A minibinder against a Bacillota shikimate kinase

The target was shikimate kinase from Bacillota, an enzyme that phosphorylates shikimate on the route to the aromatic amino acids. Its site spanned several helices and loops, with a hydrophobic patch beside a polar region rich in charged side chains.

Target sequence: MLIALIGDSCTGKSSIAEQLRSSMAATVFSGKDYLRLAKDETTAAALFKEQLAAAVAGGAIVYVISEPEQLDLLPKGALRVLVTASLETIQRRFTERMHGTLPAPVADMLKRKHGRFEAGEYALRIDTDQMSAAEACSRILSISLQDKAE

Starting binder, 91 residues: QANAREARRFLNYIMNRIESNEFWRFFRRLERGELDLEEIEEALAAIEAEMDRLRAMRRFFDEEDFLLLYGVLEEFRRRIRRRLEKKRRRR

Predicted starting complex, target first:
Amino acid sequence: MLIALIGDSCTGKSSIAEQLRSSMAATVFSGKDYLRLAKDETTAAALFKEQLAAAVAGGAIVYVISEPEQLDLLPKGALRVLVTASLETIQRRFTERMHGTLPAPVADMLKRKHGRFEAGEYALRIDTDQMSAAEACSRILSISLQDKAE
Amino acid sequence: QANAREARRFLNYIMNRIESNEFWRFFRRLERGELDLEEIEEALAAIEAEMDRLRAMRRFFDEEDFLLLYGVLEEFRRRIRRRLEKKRRRR
Repeated sequence: MLIALIGDSCTGKSSIAEQLRSSMAATVFSGKDYLRLAKDETTAAALFKEQLAAAVAGGAIVYVISEPEQLDLLPKGALRVLVTASLETIQRRFTERMHGTLPAPVADMLKRKHGRFEAGEYALRIDTDQMSAAEACSRILSISLQDKAE
Repeated sequence: QANAREARRFLNYIMNRIESNEFWRFFRRLERGELDLEEIEEALAAIEAEMDRLRAMRRFFDEEDFLLLYGVLEEFRRRIRRRLEKKRRRR
């Protein structure tokens, strides 16, 4: 089983990924973590694509995606999950992590990139303004089991 | 040369440090003018070294993670530089 959690930074993707890791003993990759698989970047990407394809057939991988280029690594059969939050929530979460600091260039960058994944096709859309990480994990697992039973 | 595992450890180290209460206690002392010149100079050297190393490892990070973290470090450097300039004028 391959689950892709797709969305902007500070939407809650990491919290959902941790819940999934605990619930299904999944291996979690985030962003460019796959570069640890080999010294050469091209080799690392190829090895990672093989692991993702194998996970569709029988493994358990959660891939957390924050950059559009990383979507190209996904094989057919990945369960694509969009994770969103309002810009206000994203900026509040960042500010809370940084003890009240939100530099203007960072705020501008968060605003500029907000919503860039929303136009894609997803099996599930999760709004973390409305849904907890635990509720999101339950929804993802439920859909995963339905697809597999077919 | 840095590798992906070293870069990940460095990212985690920096994130943990800037999120820590100890880090923010330091900045409260800085803003209150409670640091001496040597303390300010050491802090500036440390944050500049961290920023240099983060740039050197940039290819291993998601672009958004790099921009967010680097932007926060740039703000801290600016605050430290401002305090350093004030302390040097009084000296």

The hydrophobic patch comprised target F94, M98, P103, V106, M109 and L110. The binder covered it with I18 from helix 1, W24 from helix 2, and L67, L68, V72 and E75 along helix 4. Binder residues 59 to 64, running from helix 3 into helix 4, met the polar region around target S9, K32, E67, Q70 and R116. On helix 1, binder R8 and E19 formed salt bridges with target D33 and R97, respectively.

Every structure and binding effect described here was computed rather than measured. Each variant was built on the current lead, the best design up to that point.

1. F60R weakened predicted binding relative to the starting design. Binder F60, at the end of helix 3, only grazed target K32 and L35, and the arginine did the same while also brushing target K39. A positive charge near two lysines may have been unfavorable, though such light contacts offered no firm explanation.

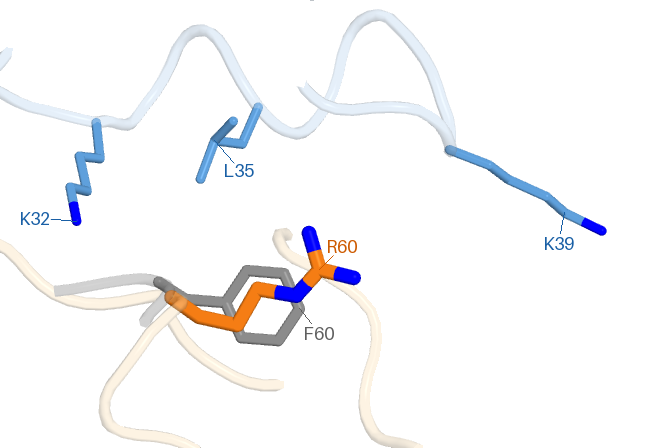
F60R is shown with the old side chain in gray, the new one in orange, and target K32, L35 and K39 in blue. The close-ups each come from a single predicted structure, whose polar contacts are dashed; only those that persist from model to model count as bonds in the text.

2. S20D also gave weaker predicted binding than the start. The serine, in the loop after helix 1, lightly touched target H99, whereas the aspartate had no lasting partner. Nearby, binder E19 lost its salt bridge to target R97, and binder W24 lost its packing on target M98 and T101, suggesting that this loop helped position its neighbors.

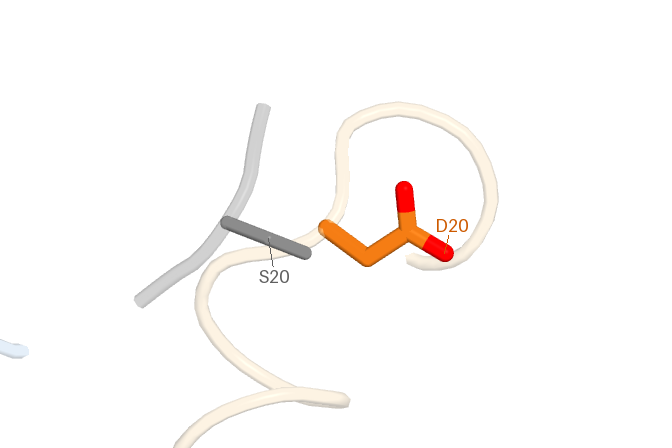
The view centers on S20D, with no target residue near enough to draw.

3. With L68M, predicted binding became stronger. The leucine on helix 4 had rested against target F94, M109 and L110; methionine kept the first two and exchanged L110 for S9. Binder E64 also gained packing against target K113, although it came near the like charge of target D8. The longer, unbranched side chain probably fitted this edge of the patch better, and the variant became the current lead.

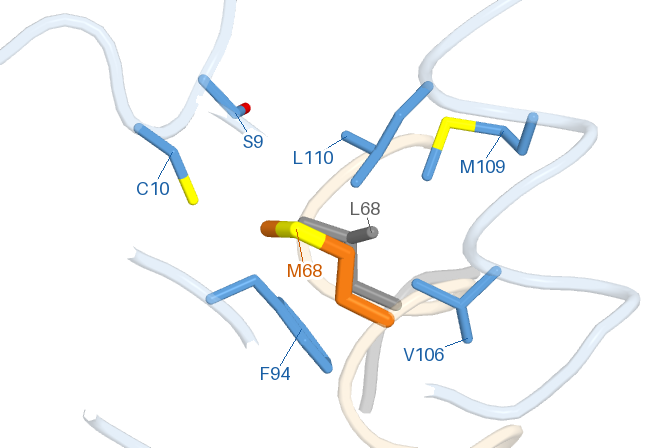
L68M is shown among target S9, C10, F94, V106, M109 and L110.

4. R5K left predicted binding about the same. On helix 1, the lysine packed against target R36, which the arginine had only skimmed. The charge was conserved, the closer contact brought no evident benefit, and the edit was not kept.

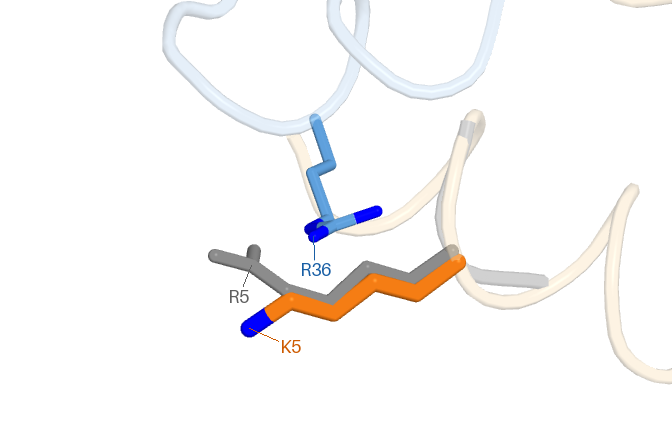
R5K appears beside target R36.

5. Predicted binding was weaker with E19N. The glutamate had tied helix 1 to the target through a salt bridge with R97 and a backbone hydrogen bond with H99. The asparagine made only glancing contact with target M98, G100 and T101, and the binder sat differently. Being shorter and neutral, it presumably could not replace the charge pair.

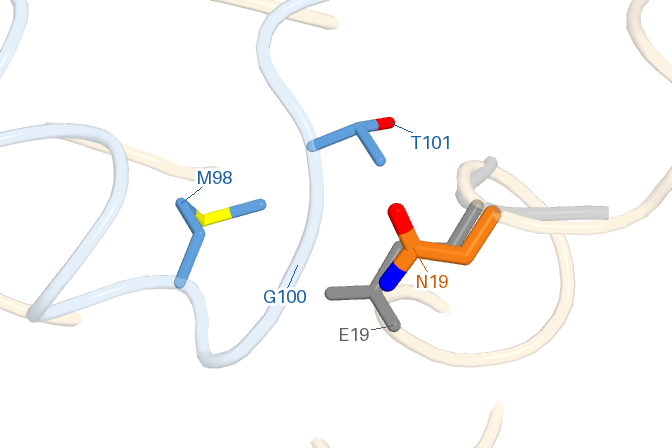
E19N is shown near target M98, G100 and T101, with the earlier binder superposed on the variant.

6. R5K+E75G made predicted binding much weaker. Neither new residue held a steady contact, so the packing of binder E75 on target P103 was gone. Binder E19 and E63 lost backbone hydrogen bonds to target H99 and E67, respectively, although binder W24 gained a hydrogen bond to that histidine. Since R5K alone had been neutral, E75G was the likelier cause: glycine offers no side chain for packing and tends to destabilize a helix.

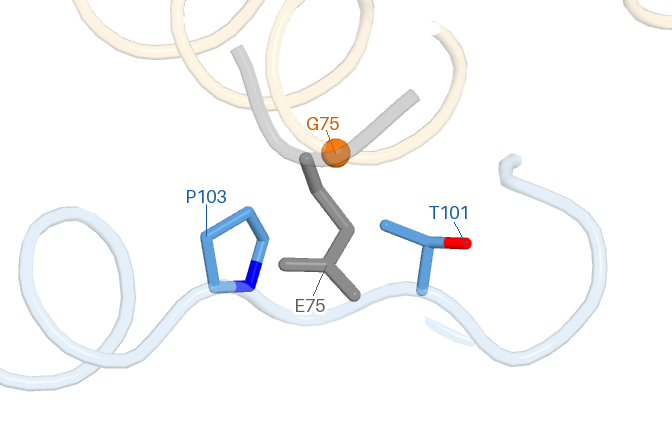
E75G is shown with target T101 and P103.

7. R5L made no appreciable difference to predicted binding and was not carried forward. The leucine gave up the arginine's faint contact with target R36. Together with R5K, this suggested that the current lead depended little on the side chain at binder position 5.

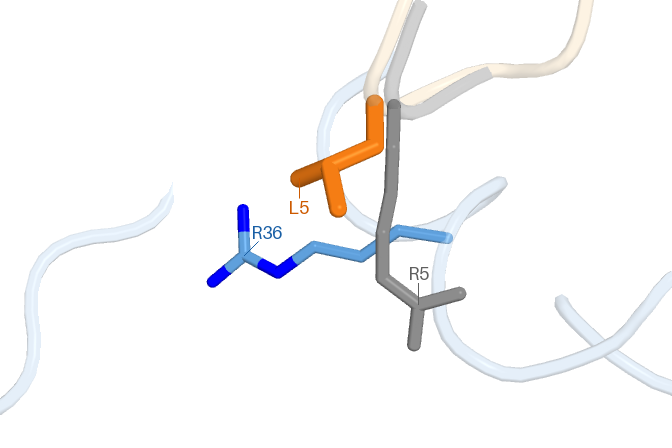
R5L is drawn alongside target R36.

8. L67D weakened predicted binding sharply. Binder L67 on helix 4 had lain against target M109, whereas the aspartate merely brushed target S30 and G31 in an altered binding arrangement. A carboxylate is costly to bury against methionine, which may explain why the original arrangement did not hold.

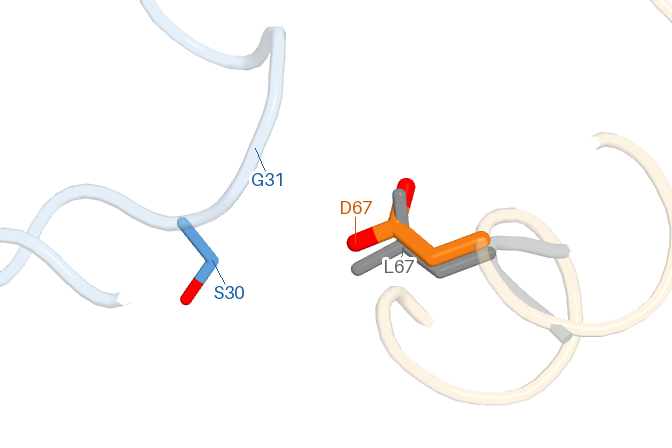
L67D is shown near target S30 and G31, with the earlier binder overlaid on the variant.

9. Much weaker predicted binding followed from E64R. Near the start of helix 4, the glutamate had hydrogen bonded to target S9, made a backbone hydrogen bond with target E67, packed against target K113 and formed a salt bridge with target R116. The variant could not be placed reliably, so its contacts were unknown. A long, positive side chain plausibly fitted poorly beside those two basic residues, despite the acidic target D8 and E67 nearby.

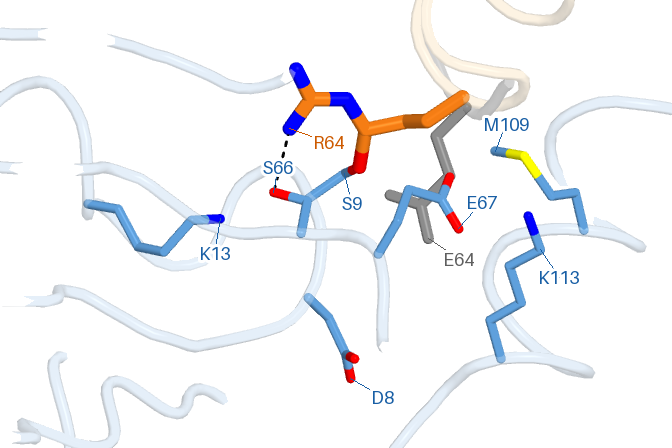
E64R is shown with target residues including D8, S9, E67, M109 and K113.

10. E19S+E64R likewise left predicted binding far weaker than that of the current lead. The edits removed the binder glutamates that paired with target R97 and R116, and no dependable arrangement of the complex emerged. E64R had caused a large loss alone, so the effect of E19S could not be judged.

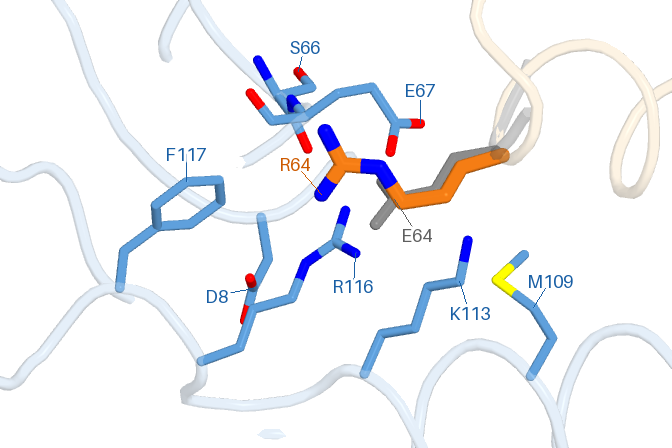
E64R is shown near target D8, E67, K113 and R116, with the variant laid onto the earlier design's pose.

11. For E64Q+L67Q, predicted binding was much weaker. The binder settled differently, with its Q64 hydrogen bonding to target S14 and R97 and its Q67 to target S66. These bonds apparently did not make up for the former contacts, including the salt bridge to target R116 and the packing on target M109. The result echoed L67D, but the two edits could not be separated.

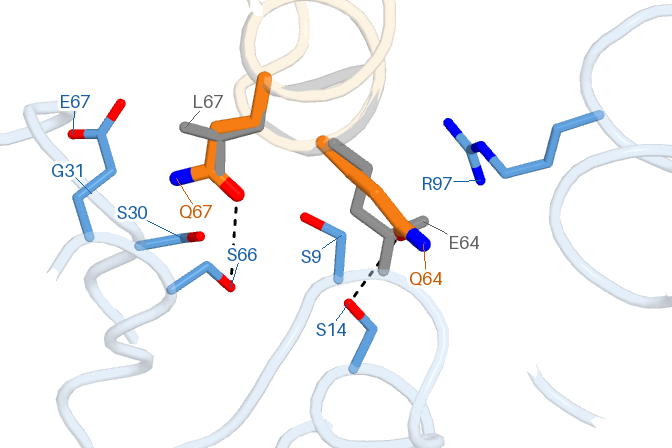
E64Q+L67Q is shown with target S9, S14, S66, E67 and R97, with the earlier binder superposed on the variant.

12. R8F+E64T strengthened predicted binding. On helix 1, binder F8 replaced the salt bridge to target D33 with packing across target K32, D33 and R36, as an aromatic ring can do on the aliphatic parts of charged side chains. Binder T64 gave up the bonds to target S9 and R116 but kept the backbone hydrogen bond to target E67, added hydrogen bonds to target E67 and K113, and packed against target M109. A small, neutral hydroxyl side chain may have relieved repulsion from target D8 and E67. Elsewhere, binder F61 lost its backbone hydrogen bond to target K32, and binder D62 came close to the like charge of target E67. Neither edit was tested alone, and both passed into the current lead alongside L68M.

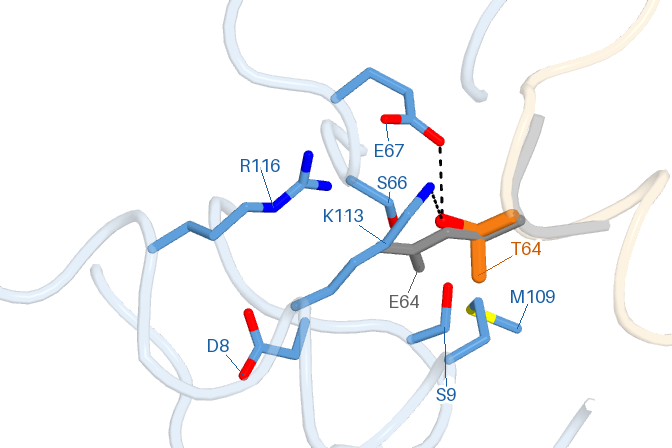
E64T is shown among target D8, S9, S66, E67, M109, K113 and R116.

13. A4Y+E19W produced weaker predicted binding than this new lead. Binder Y4 packed on target L35 and R36 as alanine had, but its helix neighbor F8 lost packing on target K32 and R36. Binder W19 lay against target R97 and M98, without the glutamate's salt bridge or its backbone hydrogen bond to target H99, though binder W24 gained a hydrogen bond there. Crowding by the tyrosine, loss of the charge pair, or both could have been responsible.

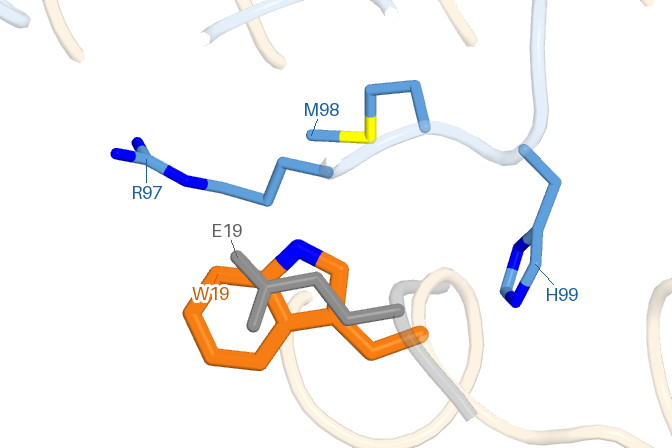
E19W is drawn with target R97, M98 and H99.

14. Predicted binding was essentially unchanged by N3T. Neither side chain, in the loop at the binder's N terminus, engaged the target in any sustained way, and the current lead stayed as it was.

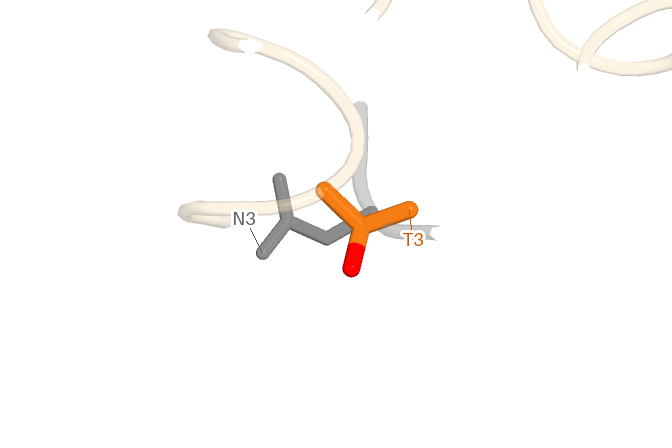
N3T is shown without target residues, as none lay close enough.

15. E39R kept predicted binding roughly level and was not retained. This helix 3 position made no persistent target contact before or after the edit, which probably explains why it tolerated a charge reversal.

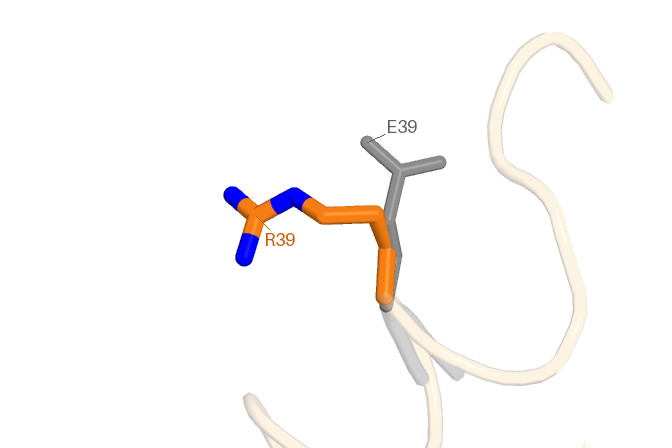
The close-up shows E39R, with no target residue within drawing range.

16. N21D+D62R weakened predicted binding considerably. Binder position 21 on helix 2 just grazed target H99 with either side chain. In the loop before helix 4, binder D62 had packed on target E67 and hydrogen bonded to target Q70; the arginine instead bonded to target S30 and S66 and packed on target G31. Binder T64 also traded its hydrogen bond with target K113 for packing there and a bond to target S9. The rearrangement pointed toward D62R, but N21D could not be excluded.

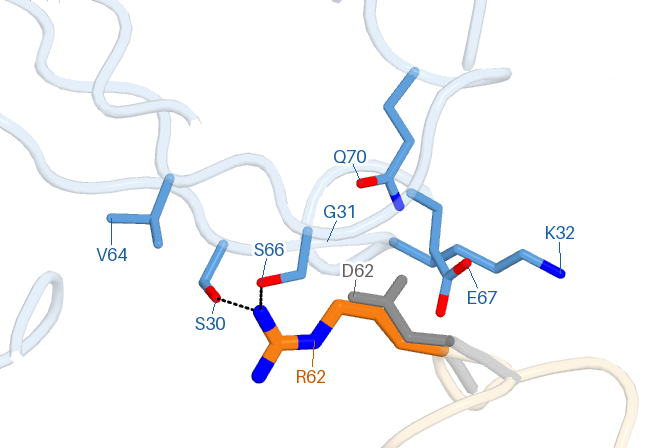
D62R is shown with target S30, G31, K32, S66, E67 and Q70.

The best design overall was variant 12, carrying R8F+E64T+L68M. Its predicted binding was much stronger than that of the starting design, and its interface was modelled with confidence.

Final binder: QANAREAFRFLNYIMNRIESNEFWRFFRRLERGELDLEEIEEALAAIEAEMDRLRAMRRFFDETDFLMLYGVLEEFRRRIRRRLEKKRRRR

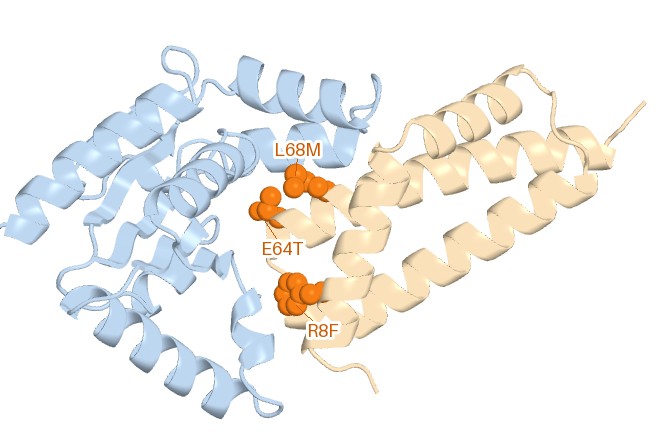
The final complex is shown with the target in pale blue, the binder in pale orange, and the side chains of R8F+E64T+L68M as orange spheres.

The predictions favored a binder that laid nonpolar side chains over the target's hydrophobic patch. On helix 4, that meant leucine at 67 against target M109 and methionine in preference to leucine at 68 against target F94 and S9, with E75 providing packing on target P103. Binder I18, W24 and V72 gathered around target M98, although they were never varied.

Around the patch, the predictions favored glutamate at binder position 19 to pair with target R97, and the retention of binder D62 beside target Q70. They also favored, as a pair, an aromatic ring at binder position 8 across target K32, D33 and R36 and a small, neutral hydrogen-bonding residue at 64 between target E67 and K113. Binder positions 3, 5 and 39 tolerated the single edits tried.

The clearest things to avoid in the binder, by these predictions, were arginine at 64 and aspartate at 67, followed by asparagine at 19, aspartate at 20 and arginine at 60. Glycine at 75, arginine at 62, glutamines at 64 and 67, and bulky aromatics at 4 and 19 also looked unfavorable, though that evidence came only from combined edits.